Target: a putative MerR-family transcriptional regulator from Actinomycetes (the sequence may be one domain of it): MDDPVHASCGEPVVDPLAGEDCAGTLTIAEAAAATGVSTHTLRYYERAGLMRDPVARATSQHRRYSADDIRWVTFLTRLRMTGMPIREMARYARLAGAGEGNEADRLALLTEHRRRVLERLDEVQRNLAAIDKKIAVYQERIDR
Starting binder, a 67-residue minibinder: SLEEEVLRRARETRSERVVRVLREVIRRAGPGASIDAILDAAIDYLERNPDDQEFFNFFPDLSQALQ

This is the structural model for those sequences.
């Protein structure tokens, strides 16, 4: 049953992607549920060039999302929520979809985004320190 | 109404710009437009305005709340 050559879809294996290859594809509604974004957001991501790979179509013309597409949308959402500009997200998607040889460009984009996120985090932390001081004043008054 | 609910959510962003864009989106969708029509008009807006970061950030929240 569980020897190396008999690993089934969805089970832990040496190659974790093997099970994903067997899972088949998801409808847009299933992909929306799996990623936590709406079907309209998924359609927009495709039309805006934010998908790393072209989204497959069934014979019925309905969109079919792979496990890789789900992981990609989840990552895109993190980039959006941390404030990456749309054009940088699109450039990152193009680089990721172009295959090997541009890892340095991808690294540079993510490294600069990380720097900007850290700047915003530091600003929030400074503002929190001001709140902490106010809390301490009120706590002292109450403890009297 | 649907239009009032959609605008209310835009006002929660505290951005007058997001509200103005959404009013134009609703106008383009037409009177009595369905949720799908409004969201399709919003997608069309984003395609014409790929640098509108504020509305890009707002759209997934709006679409999730209405779905």
């Amino acid at each position: 049953m569980d020897d190396p050559v008999h690993a089934s879809c969805g089970e832990p294996v040496v190659d974790p992607l093997a099970g994903e290859d067997c899972a088949g594809t998801l409808t847009i509604a299933e992909a929306a549920a799996a990623t936590g974004v709406s079907t309209h957001t998924l359609r927009y991501y495709e039309r805006a060039g934010l998908m790393r790979d072209p989204v497959a179509r069934a014979t019925s013309q309905h969109r079919r999302y792979s496990a890789d597409d789900i992981r990609w949308v989840t990552f895109l959402t993190r980039l959006r929520m941390t404030g990456m500009p749309i054009r940088e997200m699109a450039r990152y998607a193009r680089l990721a979809g172009a295959g090997e040889g541009n890892e340095a460009d991808r690294l540079a984009l993510l490294t600069e985004h990380r720097r900007r996120v850290l700047e915003r985090l530091d600003e929030v932390q400074r503002n929190l320190a001001a709140i902490d001081k106010k809390i301490a004043v009120y706590q002292e008054r109450i403890d009297r | 109404s649907l239009e009032e609910e959609v605008l209310r959510r835009a006002r929660e962003t505290r951005s007058e710009r997001v509200v103005r864009v959404l009013r134009e989106v609703i106008r383009r969708a037409g009177p009595g437009a369905s949720i799908d029509a409004i969201l399709d008009a919003a997608i069309d807006y984003l395609e014409r305005n790929p640098d509108d970061q504020e509305f890009f950030n707002f759209f997934p929240d709006l679409s999730q709340a209405l779905q």

Every structure and every binding outcome below is computed, not measured, so read each effect as a prediction from a model.

## Step 1: Asn57Tyr

What happens when Asn57, on helix 4 of the binder, becomes tyrosine?

Result: Asn57Tyr is predicted to bind worse than the starting design, which remains the incumbent. Asn57 uses its backbone, not its side chain, to hydrogen-bond the target's Arg80. The model cannot place Tyr57 reliably, so no replacement contact can be read from it. A likely reason is size: the bulky aromatic ring may not fit easily where a small polar side chain sat.

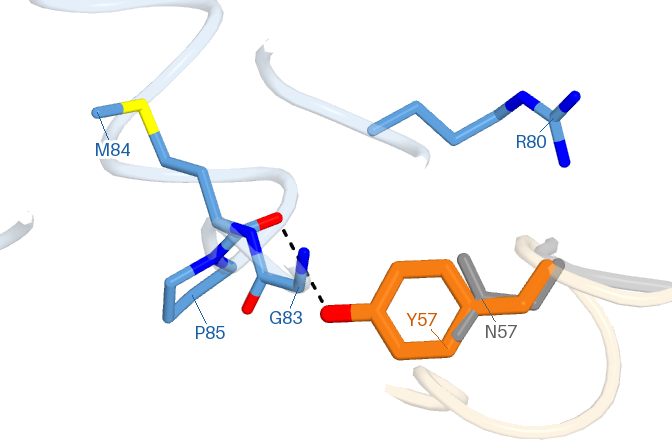
Asn57Tyr on the binder, with the old side chain in gray, the new one in orange and the target's Arg80, Gly83, Met84 and Pro85 in blue. Here and below, any dashes link polar atoms that lie close in one sampled model; a bond that most other predictions lack is treated as absent in the text.

## Step 2: Phe56Tyr

Phe56 is next door on helix 4. Does adding a hydroxyl group, as in Phe56Tyr, help or hurt?

Result: The edit is disfavored by the calculation, and the incumbent stays. Phe56 nestles among the target's Tyr44, Tyr45, Leu50, Arg80, Ile86 and Met89, a largely greasy and aromatic setting. Tyr56 has no dependable modelled position. The ring itself is kept, so the added polar group is the probable problem.

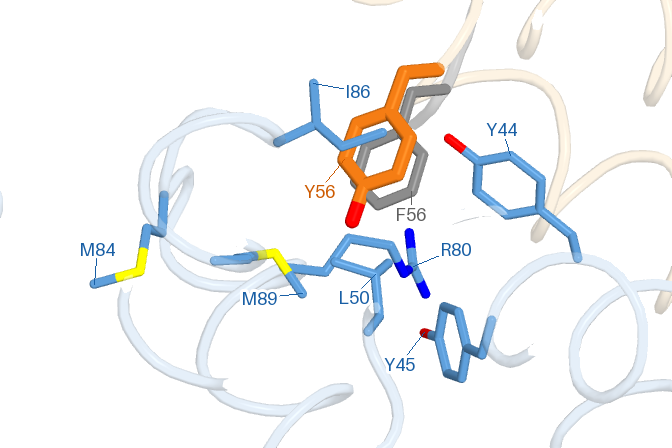
Phe56Tyr, shown with the target's Tyr44, Tyr45, Leu50, Arg80, Met84, Ile86 and Met89.

## Step 3: Gln64Lys

Gln64 lies further along helix 4. What does a longer, positively charged side chain do there?

Result: Gln64Lys is predicted to bind better, and it becomes the new incumbent. Gln64 makes only faint contact with the target's Gly36, Val37 and Ser38. The side chain of Lys64 instead hydrogen-bonds the backbone of Gly36. Lysine's extra reach plausibly turns a loose neighbor into a real partner.

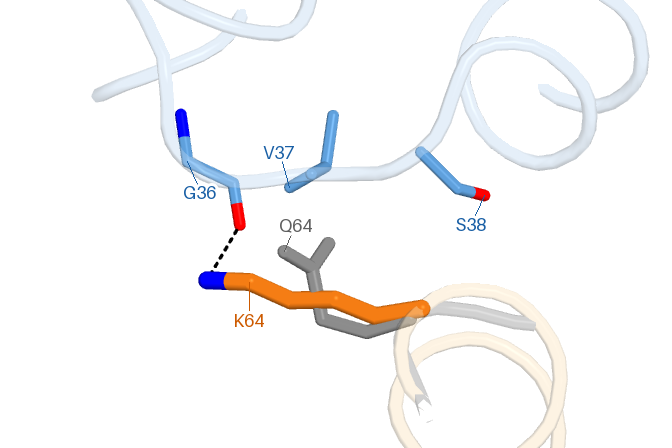
Gln64Lys beside the target's Gly36, Val37 and Ser38.

## Step 4: Gln53Val

Gln53 sits on helix 4, near its start. Can a compact, greasy valine take its place?

Result: No; Gln53Val is predicted to bind far worse, and the incumbent holds. The side chain of Gln53 hydrogen-bonds the backbone of the target's Met84 and Ile86, and it also rests against Pro85. Val53 has no trustworthy placement in the model. Whatever its position, valine's side chain cannot form hydrogen bonds, which probably accounts for much of the loss.

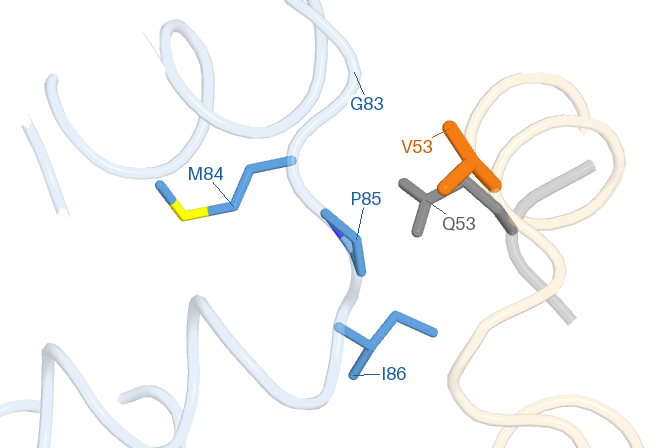
Gln53Val near the target's Gly83, Met84, Pro85 and Ile86.

## Step 5: Gln53Asn

What if position 53 keeps its amide group but gets shorter, as in Gln53Asn?

Result: This edit is favored by the calculation and is carried forward in the new incumbent. Asn53 still touches the target's Pro85, and its side chain still hydrogen-bonds the backbone of Ile86, though the bond to Met84 is gone. One bond fewer does not explain a gain. Perhaps the shorter side chain is simply easier to hold in place.

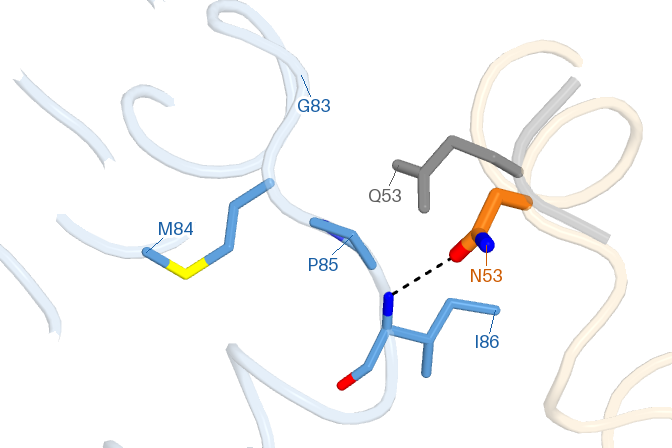
Gln53Asn with the target's Gly83, Met84, Pro85 and Ile86.

## Step 6: Phe56Ile

Position 56 comes up again. Is a branched, nonpolar isoleucine a fair substitute for the phenylalanine?

Result: Phe56Ile is predicted to bind far worse, so the incumbent is unchanged. Of the six target residues that Phe56 touches, Ile56 keeps only Tyr44 and Ile86. The neighboring backbone hydrogen bond from Asn57 to Arg80 disappears too. Isoleucine is greasy but smaller and not aromatic, so it probably fills the site poorly. Together with step 2, this suggests the position wants a full ring with no polar group.

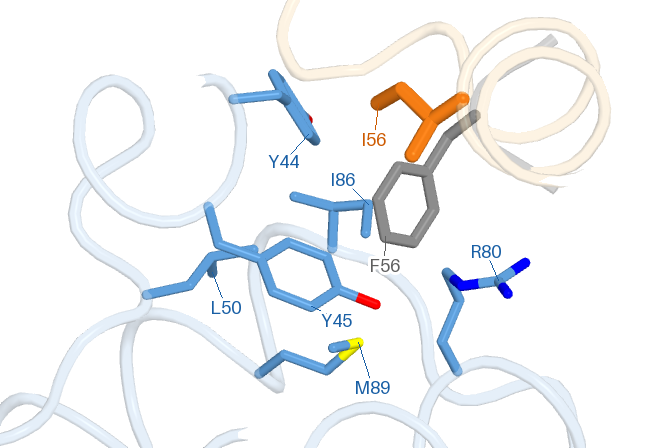
Phe56Ile among the target's Tyr44, Tyr45, Leu50, Arg80, Ile86 and Met89.

## Step 7: Asp40Gln

Asp40, on helix 3, carries a negative charge. What does a neutral glutamine do in its place?

Result: Asp40Gln is predicted to bind worse, and the incumbent stands. Asp40 forms a salt bridge with the target's Arg43. Gln40 only grazes Arg47, and the binder's Ile43 loses its packing against Arg47 as well. Losing the charge is the likeliest cause, since glutamine cannot form a salt bridge with an arginine.

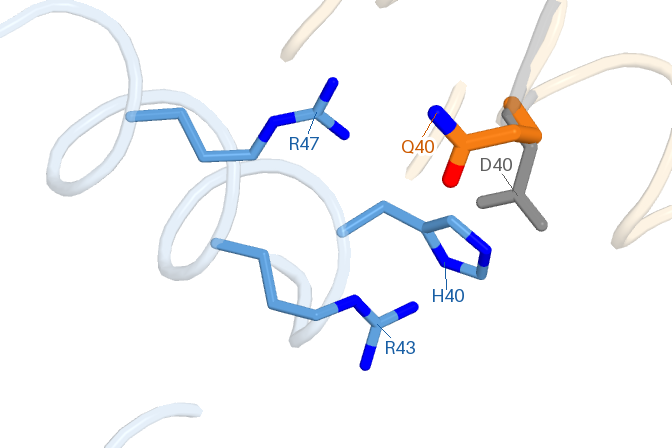
Asp40Gln with the target's His40, Arg43 and Arg47.

## Step 8: Phe59Gln

Phe59 is another aromatic residue on helix 4. Does a polar glutamine serve as well?

Result: The calculation strongly disfavors Phe59Gln, with binding predicted to be far worse, and the incumbent remains. Phe59 packs against the target's His40. Gln59 has no settled position in the model. Swapping an aromatic ring for a polar chain probably gives up nonpolar contact that glutamine cannot restore.

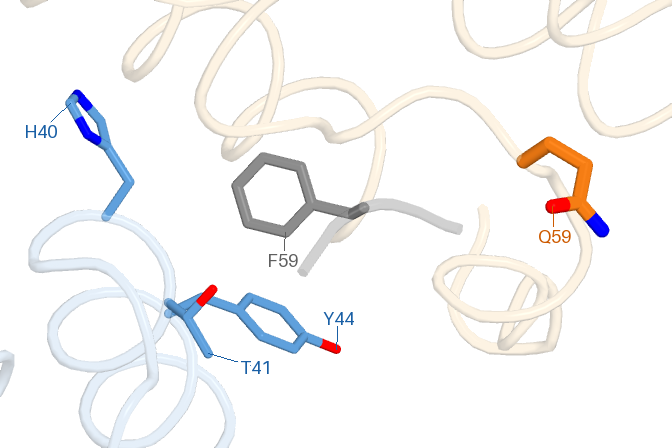
Phe59Gln, the variant laid onto the earlier design's pose, with the target's His40, Thr41 and Tyr44.

## Step 9: Pro60Val

Pro60 lies within helix 4. What changes when it becomes valine?

Result: Pro60Val is predicted to bind far better and becomes the new incumbent. Its direct contacts are the same before and after: both side chains pack on the target's Thr41 and Arg80. The differences lie nearby. Ile43 now touches Arg43, Phe59 reaches Thr41, and Asn57 bonds to Arg80 through its side chain instead of its backbone, while Phe56 gives up Leu50 and Met89. This mixed picture does not fully explain so large a gain. One possibility is that valine suits a helix better, because proline lacks the backbone hydrogen that helices normally use for bonding.

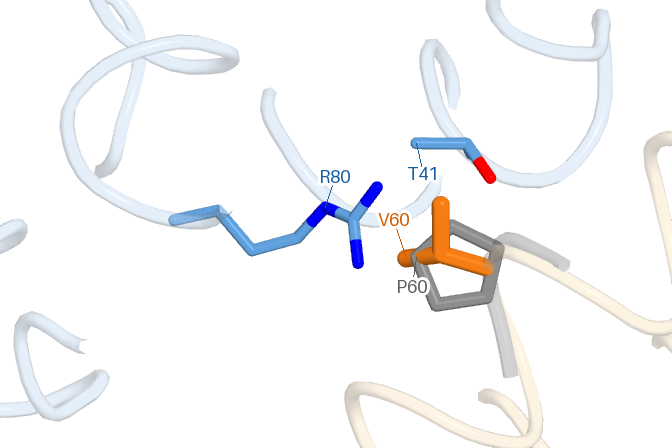
Pro60Val against the target's Thr41 and Arg80.

## Step 10: Asn53Val

Valine at position 53 is tried once more, now replacing the asparagine in the improved design. Does the new setting change the answer?

Result: It does not: Asn53Val is predicted to bind far worse, and the incumbent keeps its place. Asn53 packs on the target's Pro85 and Ile86 and hydrogen-bonds the backbone of Ile86. Val53 touches Gly83 and Pro85 but forms no such bond. Pro50 and Leu46 gain contacts with Ile86, yet Asp40 loses its salt bridge with Arg43, and Ile43 loses His40 and Arg43. As in step 4, the missing polar group is the probable root.

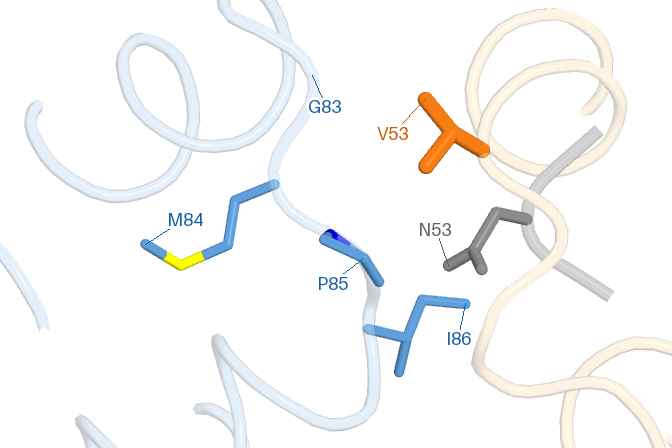
Asn53Val near the target's Gly83, Met84, Pro85 and Ile86.

## Step 11: Gln67Asn

Gln67 is the binder's last residue, in a loop. Does shortening it to asparagine matter?

Result: Gln67Asn is predicted to bind about as well as the incumbent, which is kept. Gln67 packs on the target's Ser38, whereas Asn67 has no lasting contact, and Lys64 no longer packs on Gly36. These losses apparently cost little, perhaps because the original contact was a minor one.

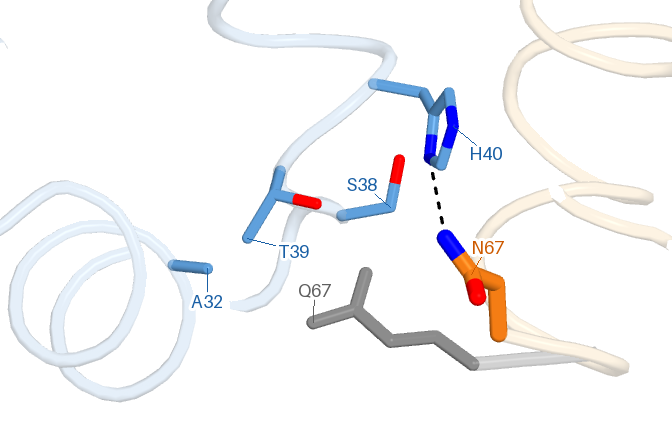
Gln67Asn with the target's Ala32, Ser38, Thr39 and His40.

## Step 12: Asp36Glu

On helix 3, Asp36 can be lengthened without losing its charge. What does Asp36Glu bring?

Result: Almost nothing changes in the prediction, and the incumbent stays. Asp36 hydrogen-bonds the target's His40. Glu36 keeps that bond, also packs on His40 and adds a salt bridge with Arg43. The extra contacts earn no predicted gain, possibly because Asp40 already pairs with Arg43.

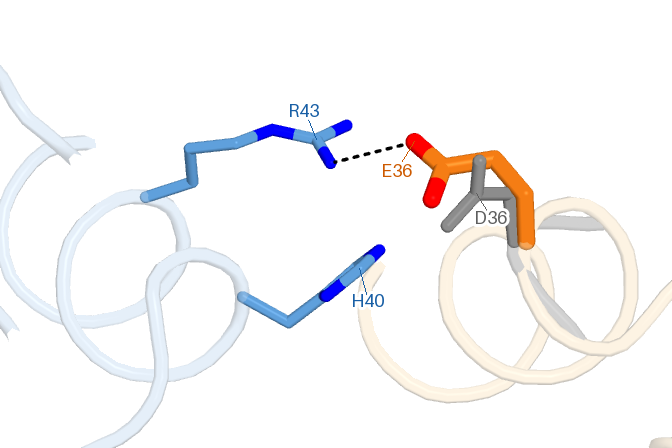
Asp36Glu with the target's His40 and Arg43.

## Step 13: Ile43Trp

Ile43 sits mid-interface on helix 3. Would a much larger aromatic side chain, tryptophan, do more there?

Result: Ile43Trp is predicted to bind far worse, leaving the incumbent in place. Ile43 packs on the target's His40, Arg43, Tyr44 and Arg47, and Trp43 keeps all but His40. Elsewhere, Asp40 loses its salt bridge with Arg43, Pro50 lets go of Arg87 and Phe59 leaves Thr41, although Asn53 gains a bond to the backbone of Met84. Tryptophan's bulk probably disturbs a close fit.

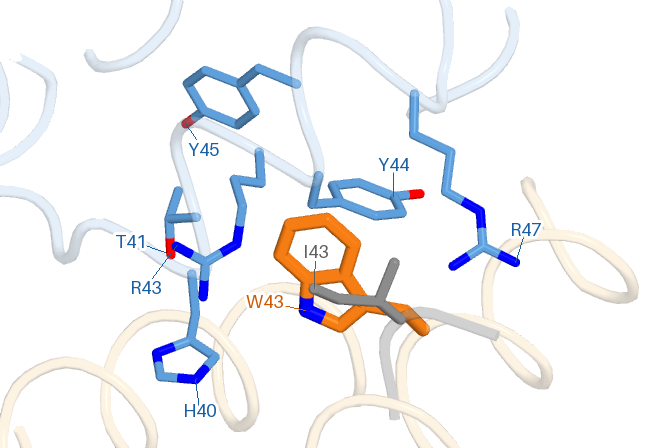
Ile43Trp among the target's His40, Thr41, Arg43, Tyr44, Tyr45 and Arg47.

## Step 14: Asp61Trp

Asp61, on helix 4, is charged. What follows from replacing it with a large, neutral tryptophan?

Result: The prediction is level with the incumbent, which is retained. Asp61 forms a salt bridge with the target's Arg80, while Trp61 has no stable contact with the target. Lys64 also loses its hydrogen bond to the backbone of Gly36. The contacts alone would suggest a loss, and they do not explain why none is predicted.

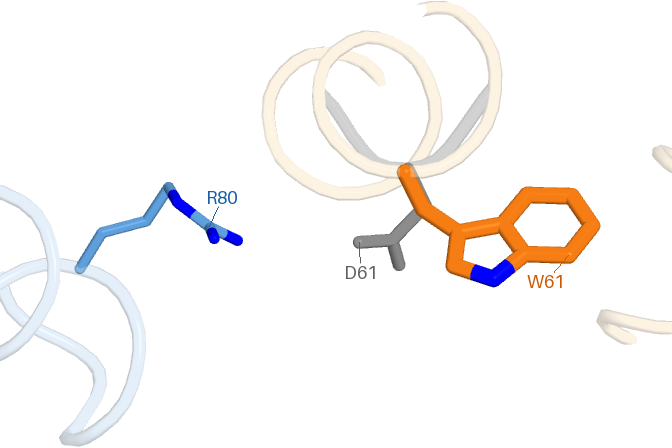
Asp61Trp beside the target's Arg80.

## Step 15: Gln67Glu

Back at the binder's last residue, does a negative charge make a difference?

Result: Gln67Glu comes out roughly equal to the incumbent, which stays. Gln67 packs only on the target's Ser38. Glu67 packs on Ser38, Thr39 and His40 and hydrogen-bonds both the side chains and the backbone of the last two. So many new contacts without a predicted gain suggest, along with step 11, that this end position has little influence.

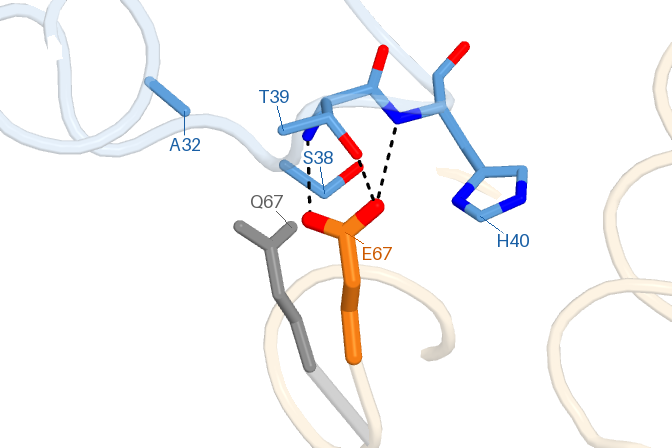
Gln67Glu with the target's Ala32, Ser38, Thr39 and His40.

## Step 16: Asp52Asn

Asp52 lies in the loop before helix 4. Does removing its charge have any effect?

Result: Asp52Asn is predicted to bind about the same, so the incumbent is kept. Both Asp52 and Asn52 come only marginally close to the target's Ile86. Gln67 gains a hydrogen bond to Thr39, and Lys64 loses its packing on Gly36. With so little contact at position 52, a neutral outcome is unsurprising.

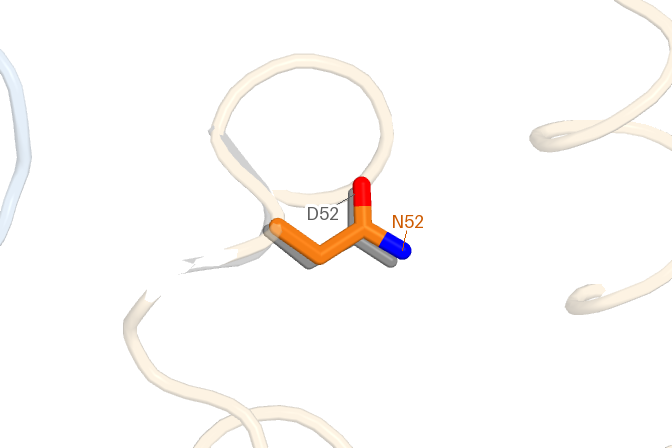
Asp52Asn, where no target residue is close enough to be drawn.

## The final design

The last incumbent is the overall best. It carries Gln53Asn, Pro60Val and Gln64Lys, and it is predicted to bind far better than the starting design.

Final binder: SLEEEVLRRARETRSERVVRVLREVIRRAGPGASIDAILDAAIDYLERNPDDNEFFNFFVDLSKALQ

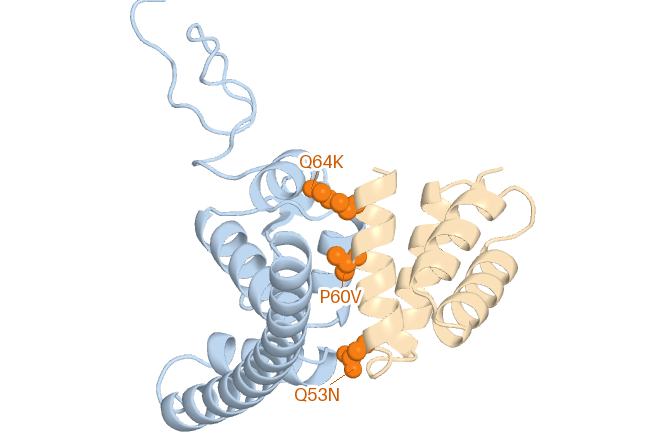
The whole final complex, with the target in pale blue, the binder in pale orange and the side chains that differ from the start as orange spheres.

## What this target wants from a binder

The predictions favor a nonpolar, aromatic core on helix 4. Phe56 should stay phenylalanine, since both a polar ring and a smaller greasy side chain are disfavored. Phe59 should not become glutamine.

Position 53 needs a side chain that can hydrogen-bond the backbone of the target's Ile86. Asparagine is favored over glutamine, and valine fares badly in both settings.

On helix 3, the target's Arg43 calls for a negative charge at position 40, and position 43 favors isoleucine over bulky tryptophan. Leu39, Leu46 and Glu47 also make contacts in the final model, but no edit tests them.

Lysine at 64 and valine at 60 are both favored, though the contacts explain the valine only in part. Tyrosine at 57 is best avoided.

Positions 36, 52, 61 and 67 tolerate the edits tried here. They also carry a caution: gaining contacts in a model does not guarantee stronger predicted binding, and losing them does not always weaken it.